The starting design was a nanobody set against a largely helical face of a bacterial ABM domain-containing protein.

Target: MIWMEFIKVQTSRANVAAMLKAFVLECKQYKGLLDAKVFVHTIVEDCSLCLLWKTDKAEPLGSNLGLHLSNTLKKYGLVDHSVWVEKEEIGEKLS

Starting nanobody: QVQLVESGGGLVQAGGSLRLSCAASGNIFSIRIVGWYRQTPGSQRELVATIFLSKDGGAGNTNYVDSVKGRFTISGDNAKNTVYLQMSSLKPEDTAVYYCNLDQISVPRLRNYDYWGQGTQVTVSS

The predicted pose of the binder on its target:
């Protein structure tokens, strides 16, 4: 199944986005990880990390990787960590 | 293990300059945040400046507390595992013990390692 986790950091520190970019560079060897991307807020210093997974099931509280990164980032800002699953289209099902 | 050695503190007149150094030795990871903190007696340590370092990306983004912006500059040398704090236009209120902090982050090991130096005294006379 395809699922993602989204780690948002509310911060006034410009170096948090650079941290997230370096985390992405070290993520490339995780089994089931399809992609990792950093997003920055258009107005404030807030930034986000998105981890996109293809695994047998989603982790409702986040992956071990996501939990580690989320806990690390709590030193540098207010962290919100959420997990999302791809929604199947209603009335059409492909196997 | 990691060891941090701070140097460059001392006594200086107001308006003067100092350069602090923090040399790290031991098992230094790629992803690090290095910070300078300062403390006066009876107060908690407070952040002064941080720099992000990656061995793949070199010295990165910096961050400063408002009271030192435009006066202090943090920089890093990945080849020497050394971080500097250039302090200019020093004021008596900058008098403190300055501490180097190294926060090493291992993504593959899912672990963080935090280290502090011994501190170096900076005294700014009027």
């Amino acid at each position: 199944m395809i699922w993602m986790e989204f780690i948002k950091v509310q911060t006034s520190r410009a170096n948090v986005a650079a941290m997230l970019k370096a985390f992405v560079l070290e993520c490339k060897q995780y089994k089931g990880l399809l992609d990792a991307k950093v997003f920055v807020h258009t107005i404030v210093e807030d930034c986000s990390l998105c981890l996109l997974w293809k695994t047998d099931k989603a982790e409702p509280l986040g992956s071990n990787l996501g939990l580690h990164l989320s806990n690390t980032l709590k030193k540098y800002g207010l962290v919100d960590h959420s997990v999302w699953v791809e929604k199947e289209e209603i009335g059409e099902k492909l196997s | 293990q990691v060891q941090l050695v701070e140097s460059g503190g001392g006594l200086v007149q107001a308006g003067g300059s100092l350069r602090l150094s923090c040399a790290a030795s031991g098992n230094i990871f790629s992803i690090r945040i290095v910070g300078w903190y300062r403390q006066t007696p009876g107060s908690q340590r407070e952040l002064v400046a941080t720099i992000f370092l990656s061995k793949d990306g070199g010295a990165g983004n910096t961050n400063y507390v408002d009271s030192v912006k435009g006066r202090f500059t943090i920089s890093g040398d990945n080849a020497k595992n050394t971080v500097y704090l250039q302090m200019s236009s020093l004021k008596p209120e900058d008098t403190a013990v300055y501490y180097c902090n190294l926060d090493q982050i291992s993504v593959p090991r899912l672990r963080n390692y935090d280290y502090w130096g011994q501190g170096t005294q900076v005294t700014v006379s009027s």

Residues are numbered sequentially along each chain, not by an antibody scheme. The nanobody's CDR1 lay against target Ala22, Phe23 and Glu26, its CDR2 and nearby framework covered Arg13 through Ala22, and its CDR3 reached the helix bearing His68, Thr72 and Lys75. All structures here were computer models, and every effect on binding was predicted from them, not measured.

## Trial 1: S30I/I31V/I105M/L110A

Binder Ser30 grazed target Glu26, Ile31 rested on Ala22, Phe23 and Glu26, Ile105 on Phe23 and Thr72, and Leu110 on Asn64, Leu65 and His68. The predicted affinity conferred by S30I/I31V/I105M/L110A trailed that of the starting design by far. No reliable placement emerged. Shortening Ile31 and Leu110 may have removed useful hydrophobic surface.

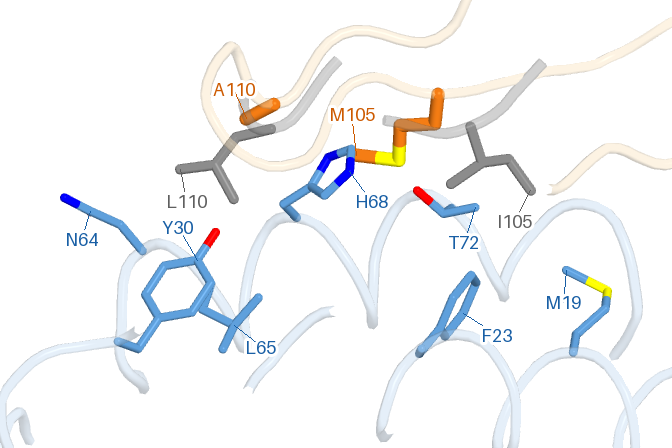
L110A and I105M, overlaid on the earlier pose near Phe23, Leu65 and His68, with old side chains gray, new ones orange and target residues blue. Here and below, any dashes link polar atoms that lie close in one sampled model; the discussion ignores those that don't recur across predictions.

## Trial 2: F52R/L110Y

Consider F52R/L110Y, which replaced the binder's ring over target Ala18, Met19 and Ala22, along with the leucine beside Leu65. Predicted binding worsened sharply, and the pose was uncertain. Arginine may have been too polar for its patch, or tyrosine too bulky.

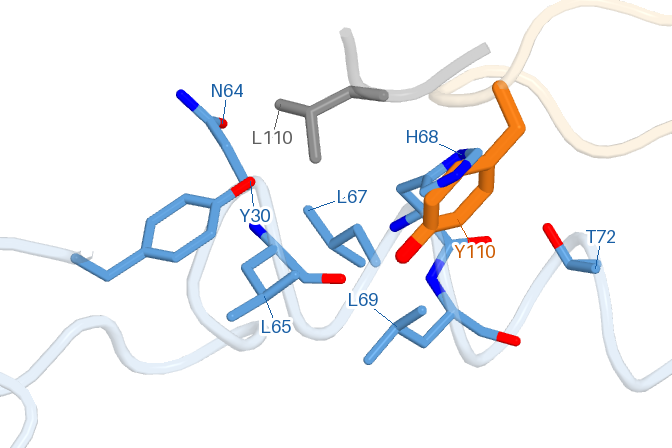
L110Y, overlaid on the earlier pose near Tyr30, Leu65 and His68.

## Trial 3: G57I/R111K

Binder Gly57 had no consistent contact, and Arg111 only brushed target His68. With G57I/R111K introduced, predicted affinity rose, making this the best design so far.

Ile57 now lay against target Lys21, Ala22 and Leu25, while Lys111 stayed peripheral. Binder Pro108 gained contact with Glu26, though hydrogen bonds to target Asn15 and Tyr76 disappeared. Newly buried hydrophobic surface was a plausible explanation, but neither mutation was tried alone.

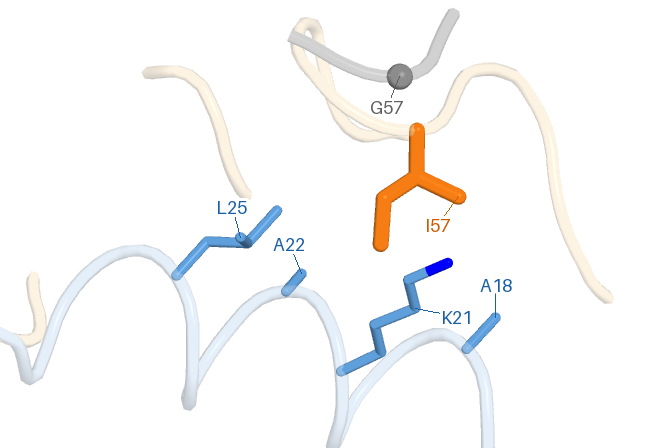
G57I beside Lys21, Ala22 and Leu25.

## Trial 4: I31V/S54P/D103E/N112D

Binder Ile31 sat against target Phe23, Ser54 skimmed Ala22, Asp103 formed a salt bridge with Lys75, and Asn112 hydrogen-bonded to Thr72. The computed affinity with I31V/S54P/D103E/N112D fell short of the best design so far. The pose was unresolved. Valine may have underfilled its site, or proline may have strained CDR2.

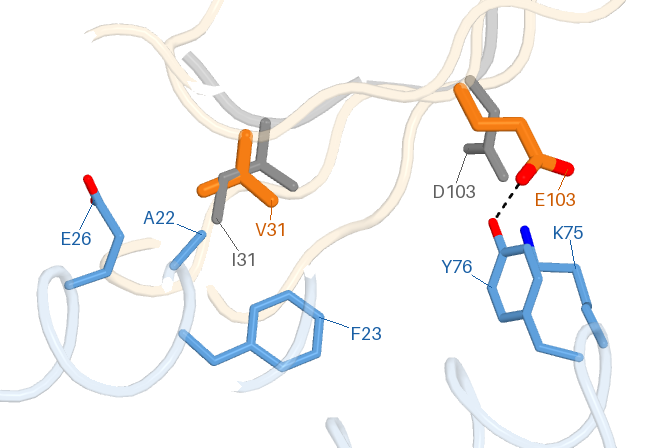
I31V and D103E with Phe23, Glu26 and Lys75.

## Trial 5: I33V

Consider I33V, which trimmed a methyl group from a binder residue touching target Met19 and Tyr76. It improved predicted binding and was carried forward. Val33 kept Tyr76 but lost Met19, so the contacts did not explain the gain, although the smaller residue may have eased crowding.

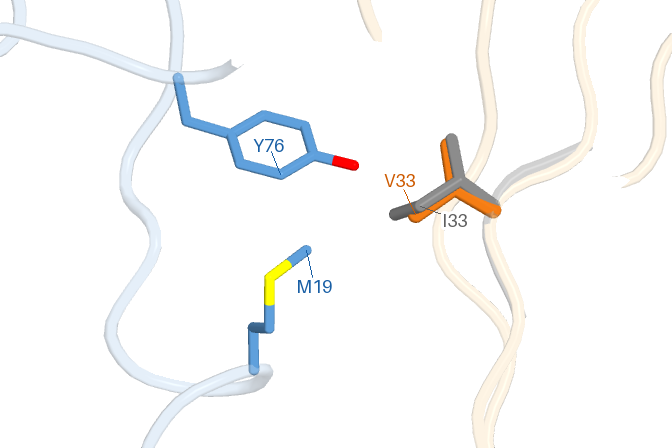
I33V beside Met19 and Tyr76.

## Trial 6: D103N/L110E

Binder Asp103 paired with target Lys75, while Leu110 nestled among Tyr30, Asn64, Leu65 and His68. With D103N/L110E introduced, predicted affinity fell steeply, and no dependable pose was found. Losing a charge pair and placing a carboxylate against a leucine could each have been costly.

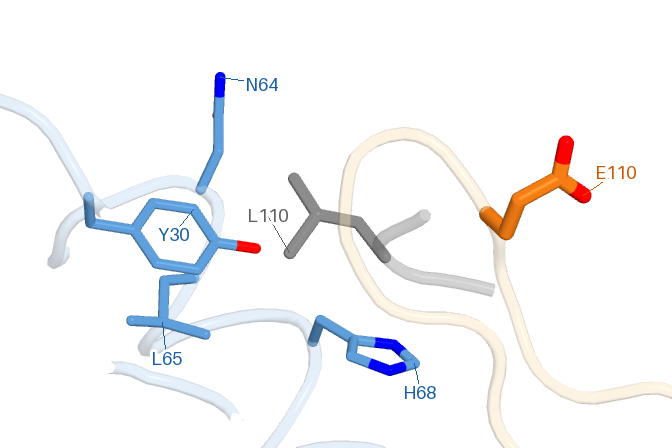
L110E, overlaid on the earlier pose near Tyr30, Leu65 and His68.

## Trial 7: F52V/V107I

Binder Phe52 covered target Ala18, Met19 and Ala22. Val107 touched Phe23, Glu26 and Cys27, and its backbone hydrogen-bonded to Tyr30. The predicted affinity conferred by F52V/V107I exceeded that of the best design so far, and both mutations were kept.

Val52 met target Asn15, Ala18 and Met19, while Ile107 met Glu26 and Leu65 without the Tyr30 bond. Binder Thr50 gained hydrogen bonds to Asn15 and Val33 reached Met19, though Ile57 lost Leu25. Removing the ring may have let this side of the nanobody settle closer.

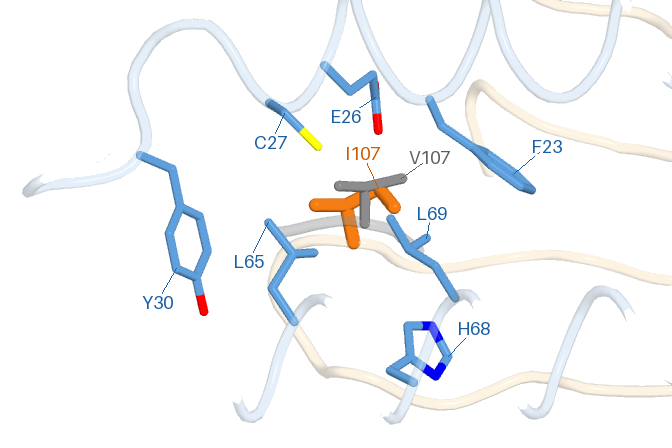
V107I among Phe23, Glu26, Tyr30 and Leu65.

## Trial 8: I31R/K111N

Consider I31R/K111N, which changed the binder isoleucine over target Ala22, Phe23 and Glu26, plus the lysine at the fringe of His68. Predicted binding was far weaker, with no trustworthy pose. Arginine might have paired with Glu26, but it probably suited the neighboring nonpolar surface poorly.

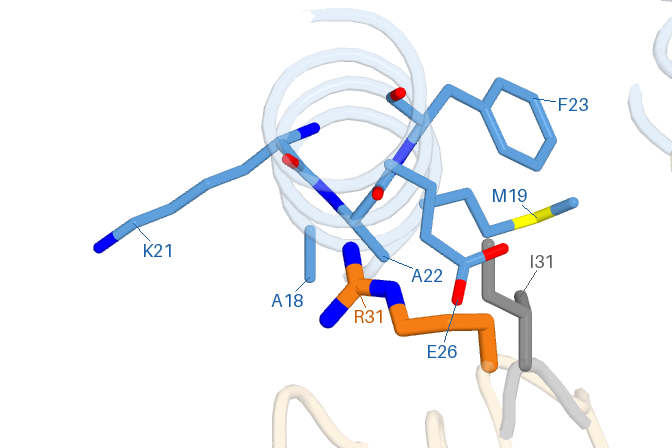
I31R, overlaid on the earlier pose near Ala22, Phe23 and Glu26.

## Trial 9: I51V/I105K/S106T/K111R

Binder Ile51 and Lys111 had only glancing contacts, whereas Ile105 lay against target Phe23 and Thr72, and the Ser106 backbone bonded to His68. With I51V/I105K/S106T/K111R introduced, computed affinity dropped heavily and the placement became doubtful. The other changes were conservative, making a charged lysine against Phe23 the likeliest cause.

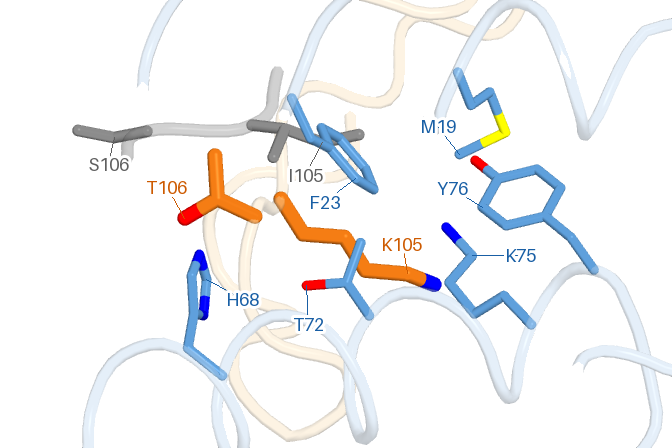
I105K and S106T, overlaid on the earlier pose near Phe23, His68 and Thr72.

## Trial 10: D56K/L110P

Binder Asp56 touched target Leu25, close to the like-charged Glu26. Leu110 held His68 through both side-chain contact and a backbone hydrogen bond. The predicted affinity with D56K/L110P lagged far behind the best design so far, and the model settled on no clear pose. Proline lacks a backbone NH and restricts loop shape, which may have outweighed any relief of charge repulsion.

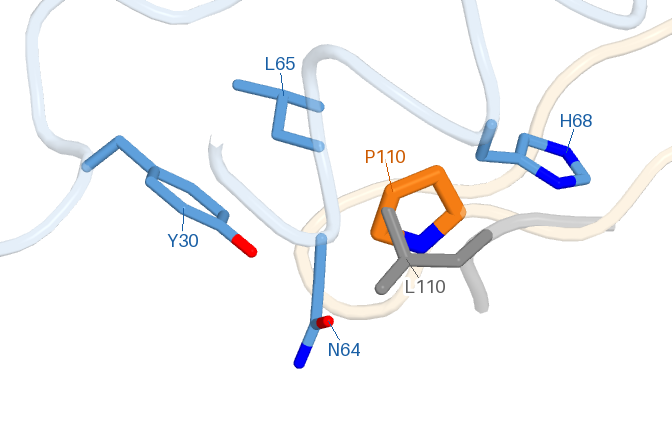
L110P near Asn64, Leu65 and His68.

## Trial 11: V33P/I107P

Consider V33P/I107P, at binder positions touching target Met19 and Tyr76, and Glu26 and Leu65, respectively. Predicted binding deteriorated greatly, leaving no credible pose. Both positions had accepted another aliphatic residue, so proline's constraint on the backbone was a likely problem.

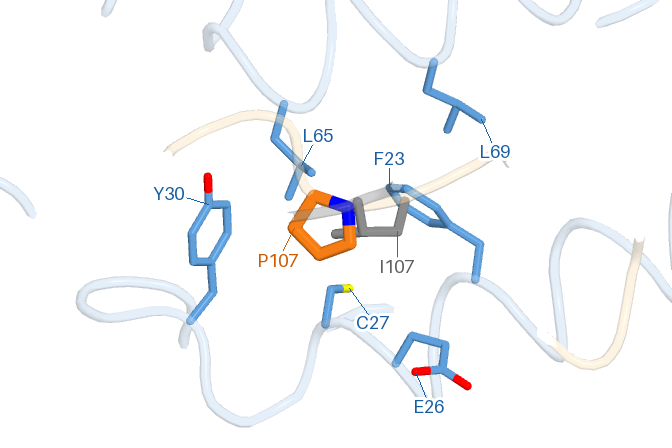
I107P near Phe23, Glu26 and Leu65.

## Trial 12: D103L/I105R/S106T/L110G

Binder Asp103 bonded to target Lys75 and Tyr76, Ile105 leaned on Phe23, and both Ser106 and Leu110 engaged His68. With D103L/I105R/S106T/L110G introduced, predicted affinity plunged and the pose could not be established. These changes removed an acid, put charge on a nonpolar patch and deleted a side chain, so no single cause stood out.

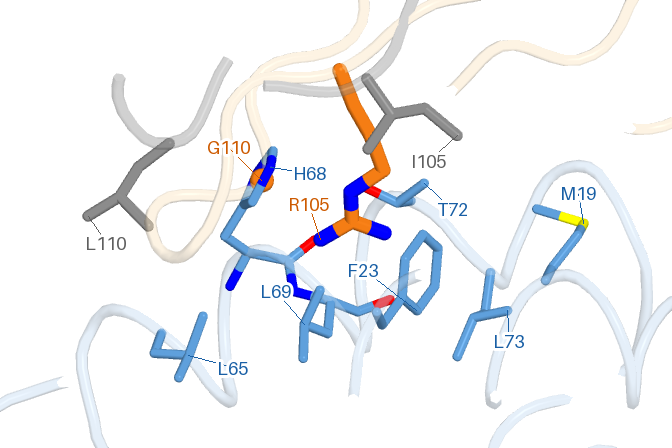
I105R and L110G, overlaid on the earlier pose near Phe23, Leu65 and His68.

## Trial 13: I107L/L110M

Binder Ile107 and Leu110 both touched target Leu65, with Ile107 also reaching Glu26. The predicted affinity conferred by I107L/L110M roughly equaled that of the best design so far, which was retained.

Leu107 added target Phe23, Leu69 and a backbone bond to Tyr30, showing that more contacts need not improve a prediction. Met110 preserved the leucine's interactions, probably because it is similarly sized, hydrophobic and flexible.

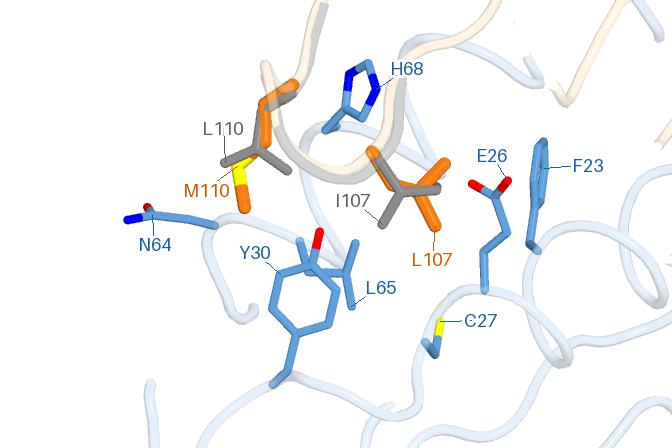
I107L and L110M among Phe23, Tyr30, Leu65 and His68.

## Trial 14: I105F/S106G/L110N/K111R

Consider I105F/S106G/L110N/K111R, which altered the binder's contact with target Phe23 and Thr72 and three residues bordering His68. Predicted binding suffered badly, and the pose was unreliable. An oversized ring, a looser backbone or a polar amide against Leu65 could each have contributed.

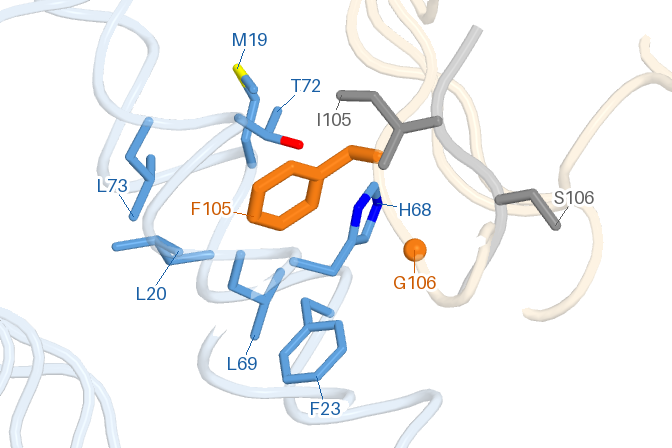
I105F and S106G near Phe23, His68 and Thr72.

## Trial 15: S30R/D103Y/P108Y/L110I

Binder Ser30 and Pro108 lightly touched target Glu26, Asp103 bonded to Lys75 and Tyr76, and Leu110 spanned Asn64, Leu65 and His68. With S30R/D103Y/P108Y/L110I introduced, predicted affinity fell a long way.

Arg30 formed a salt bridge with target Glu26, and Tyr108 bonded to that residue's backbone and touched Tyr30. However, Tyr103 lost the salt bridge and hydrogen bond, and Ile110 lost Asn64 and the backbone bond to His68. The new contacts apparently could not replace the old ones.

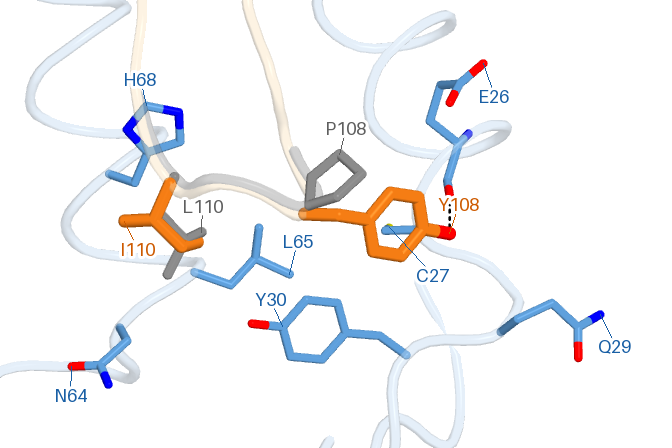
L110I and P108Y near Glu26, Tyr30, Leu65 and His68.

## Trial 16: D56S/D103E/P108R/N112D

Binder Asp56 sat on target Leu25 near Glu26, Asp103 bonded to Lys75 and Tyr76, Pro108 grazed Glu26, and Asn112 bonded to Thr72. The predicted affinity with D56S/D103E/P108R/N112D surpassed that of the best design so far, and all four were carried forward.

Ser56 kept target Leu25 without the repulsion, Glu103 kept the Lys75 salt bridge, and Asp112 bonded to both His68 and Thr72. Arg108 found no lasting partner, and the bonds from binder positions 103 to Tyr76 and 106 to His68 vanished. Better charge matching may have helped. D103E/N112D had also appeared in trial 4, hinting that I31V or S54P caused that loss, although the background differed.

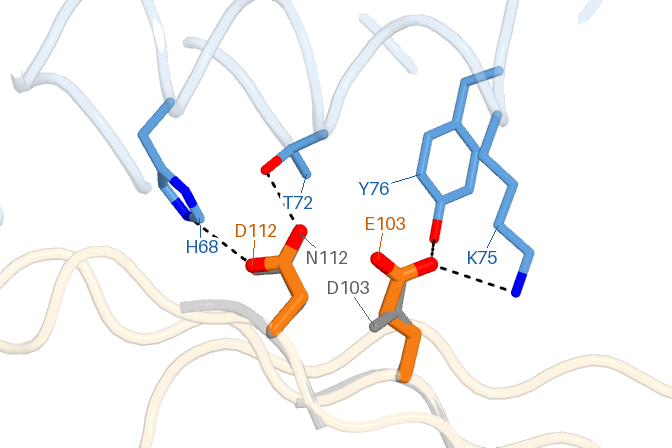
N112D and D103E beside His68, Thr72 and Lys75.

## Trial 17: E103R

Consider E103R, which reversed the charge of the binder residue paired with target Lys75. This mutation alone made predicted binding far worse. Arg103 still touched Lys75, but two positive charges now sat together, so repulsion in place of a salt bridge was the probable reason.

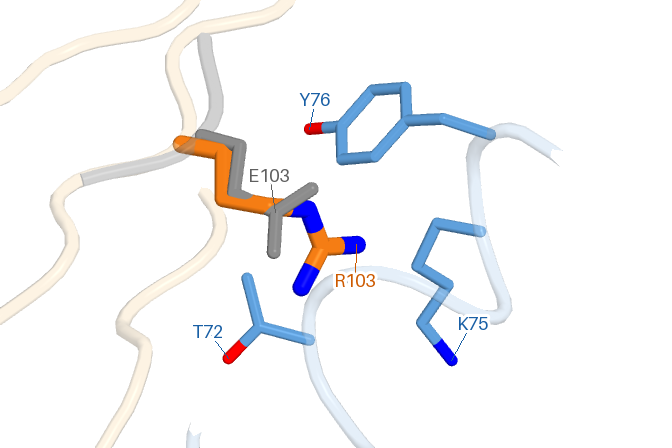
E103R beside Lys75 and Tyr76.

## Trial 18: S30E

Binder Ser30 by now hydrogen-bonded to target Glu26. With S30E introduced, predicted affinity held about steady, and the serine was retained. Glu30 touched Glu26 without that bond, suggesting that this position contributed little.

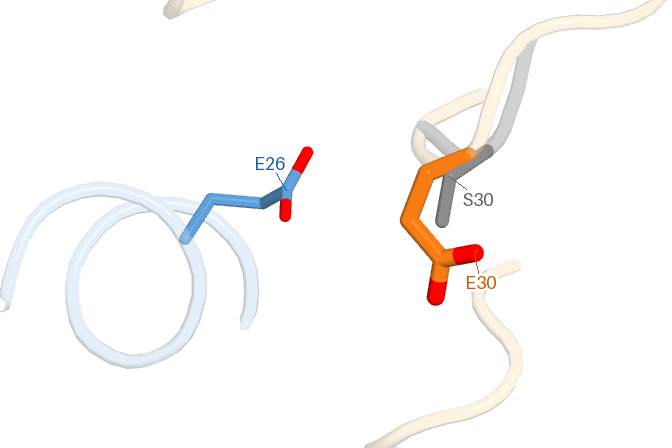
S30E beside Glu26.

## The resulting design

The best design overall came from trial 16 and carried I33V/F52V/D56S/G57I/D103E/V107I/P108R/R111K/N112D. Its interface was modeled with confidence, and its predicted binding was far better than that of the start.

Final nanobody: QVQLVESGGGLVQAGGSLRLSCAASGNIFSIRVVGWYRQTPGSQRELVATIVLSKSIGAGNTNYVDSVKGRFTISGDNAKNTVYLQMSSLKPEDTAVYYCNLEQISIRRLKDYDYWGQGTQVTVSS

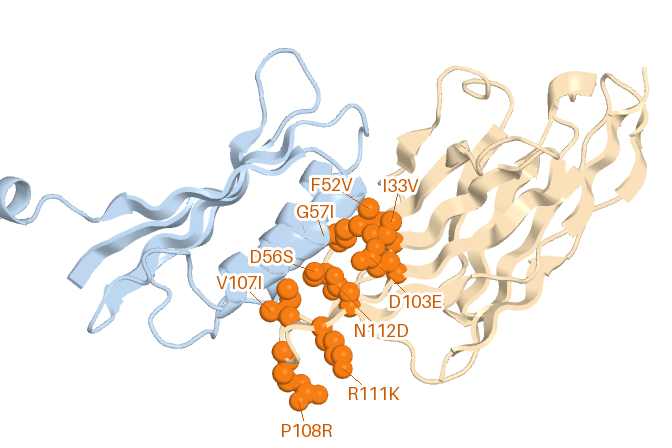
The final complex, with the target pale blue, the binder pale orange and side chains that differ from the start as orange spheres.

The predictions favored an acid at binder position 103, opposite target Lys75, and aliphatic side chains at 31, 105 and 107 around target Phe23. Isoleucine remained the choice at 31 and 105, while 107 also accepted leucine. Position 110, against target Leu65 and His68, suited leucine or methionine. Every variant with another residue there fared far worse, though always alongside other mutations.

Along the target's Asn15 to Leu25 stretch, the models favored valine at binder positions 33 and 52, isoleucine at 57 and a neutral residue at 56. Hydrogen bonds from binder Thr50 to Asn15, and from Asp112 to His68 and Thr72, completed the interface. Of the favored substitutions, only I33V was tried alone.

The predictions argued most directly against positive charge facing target Lys75. Less certainly, they disfavored charged residues at binder positions 31, 52, 105 and 110, and proline at 33, 107 or 110.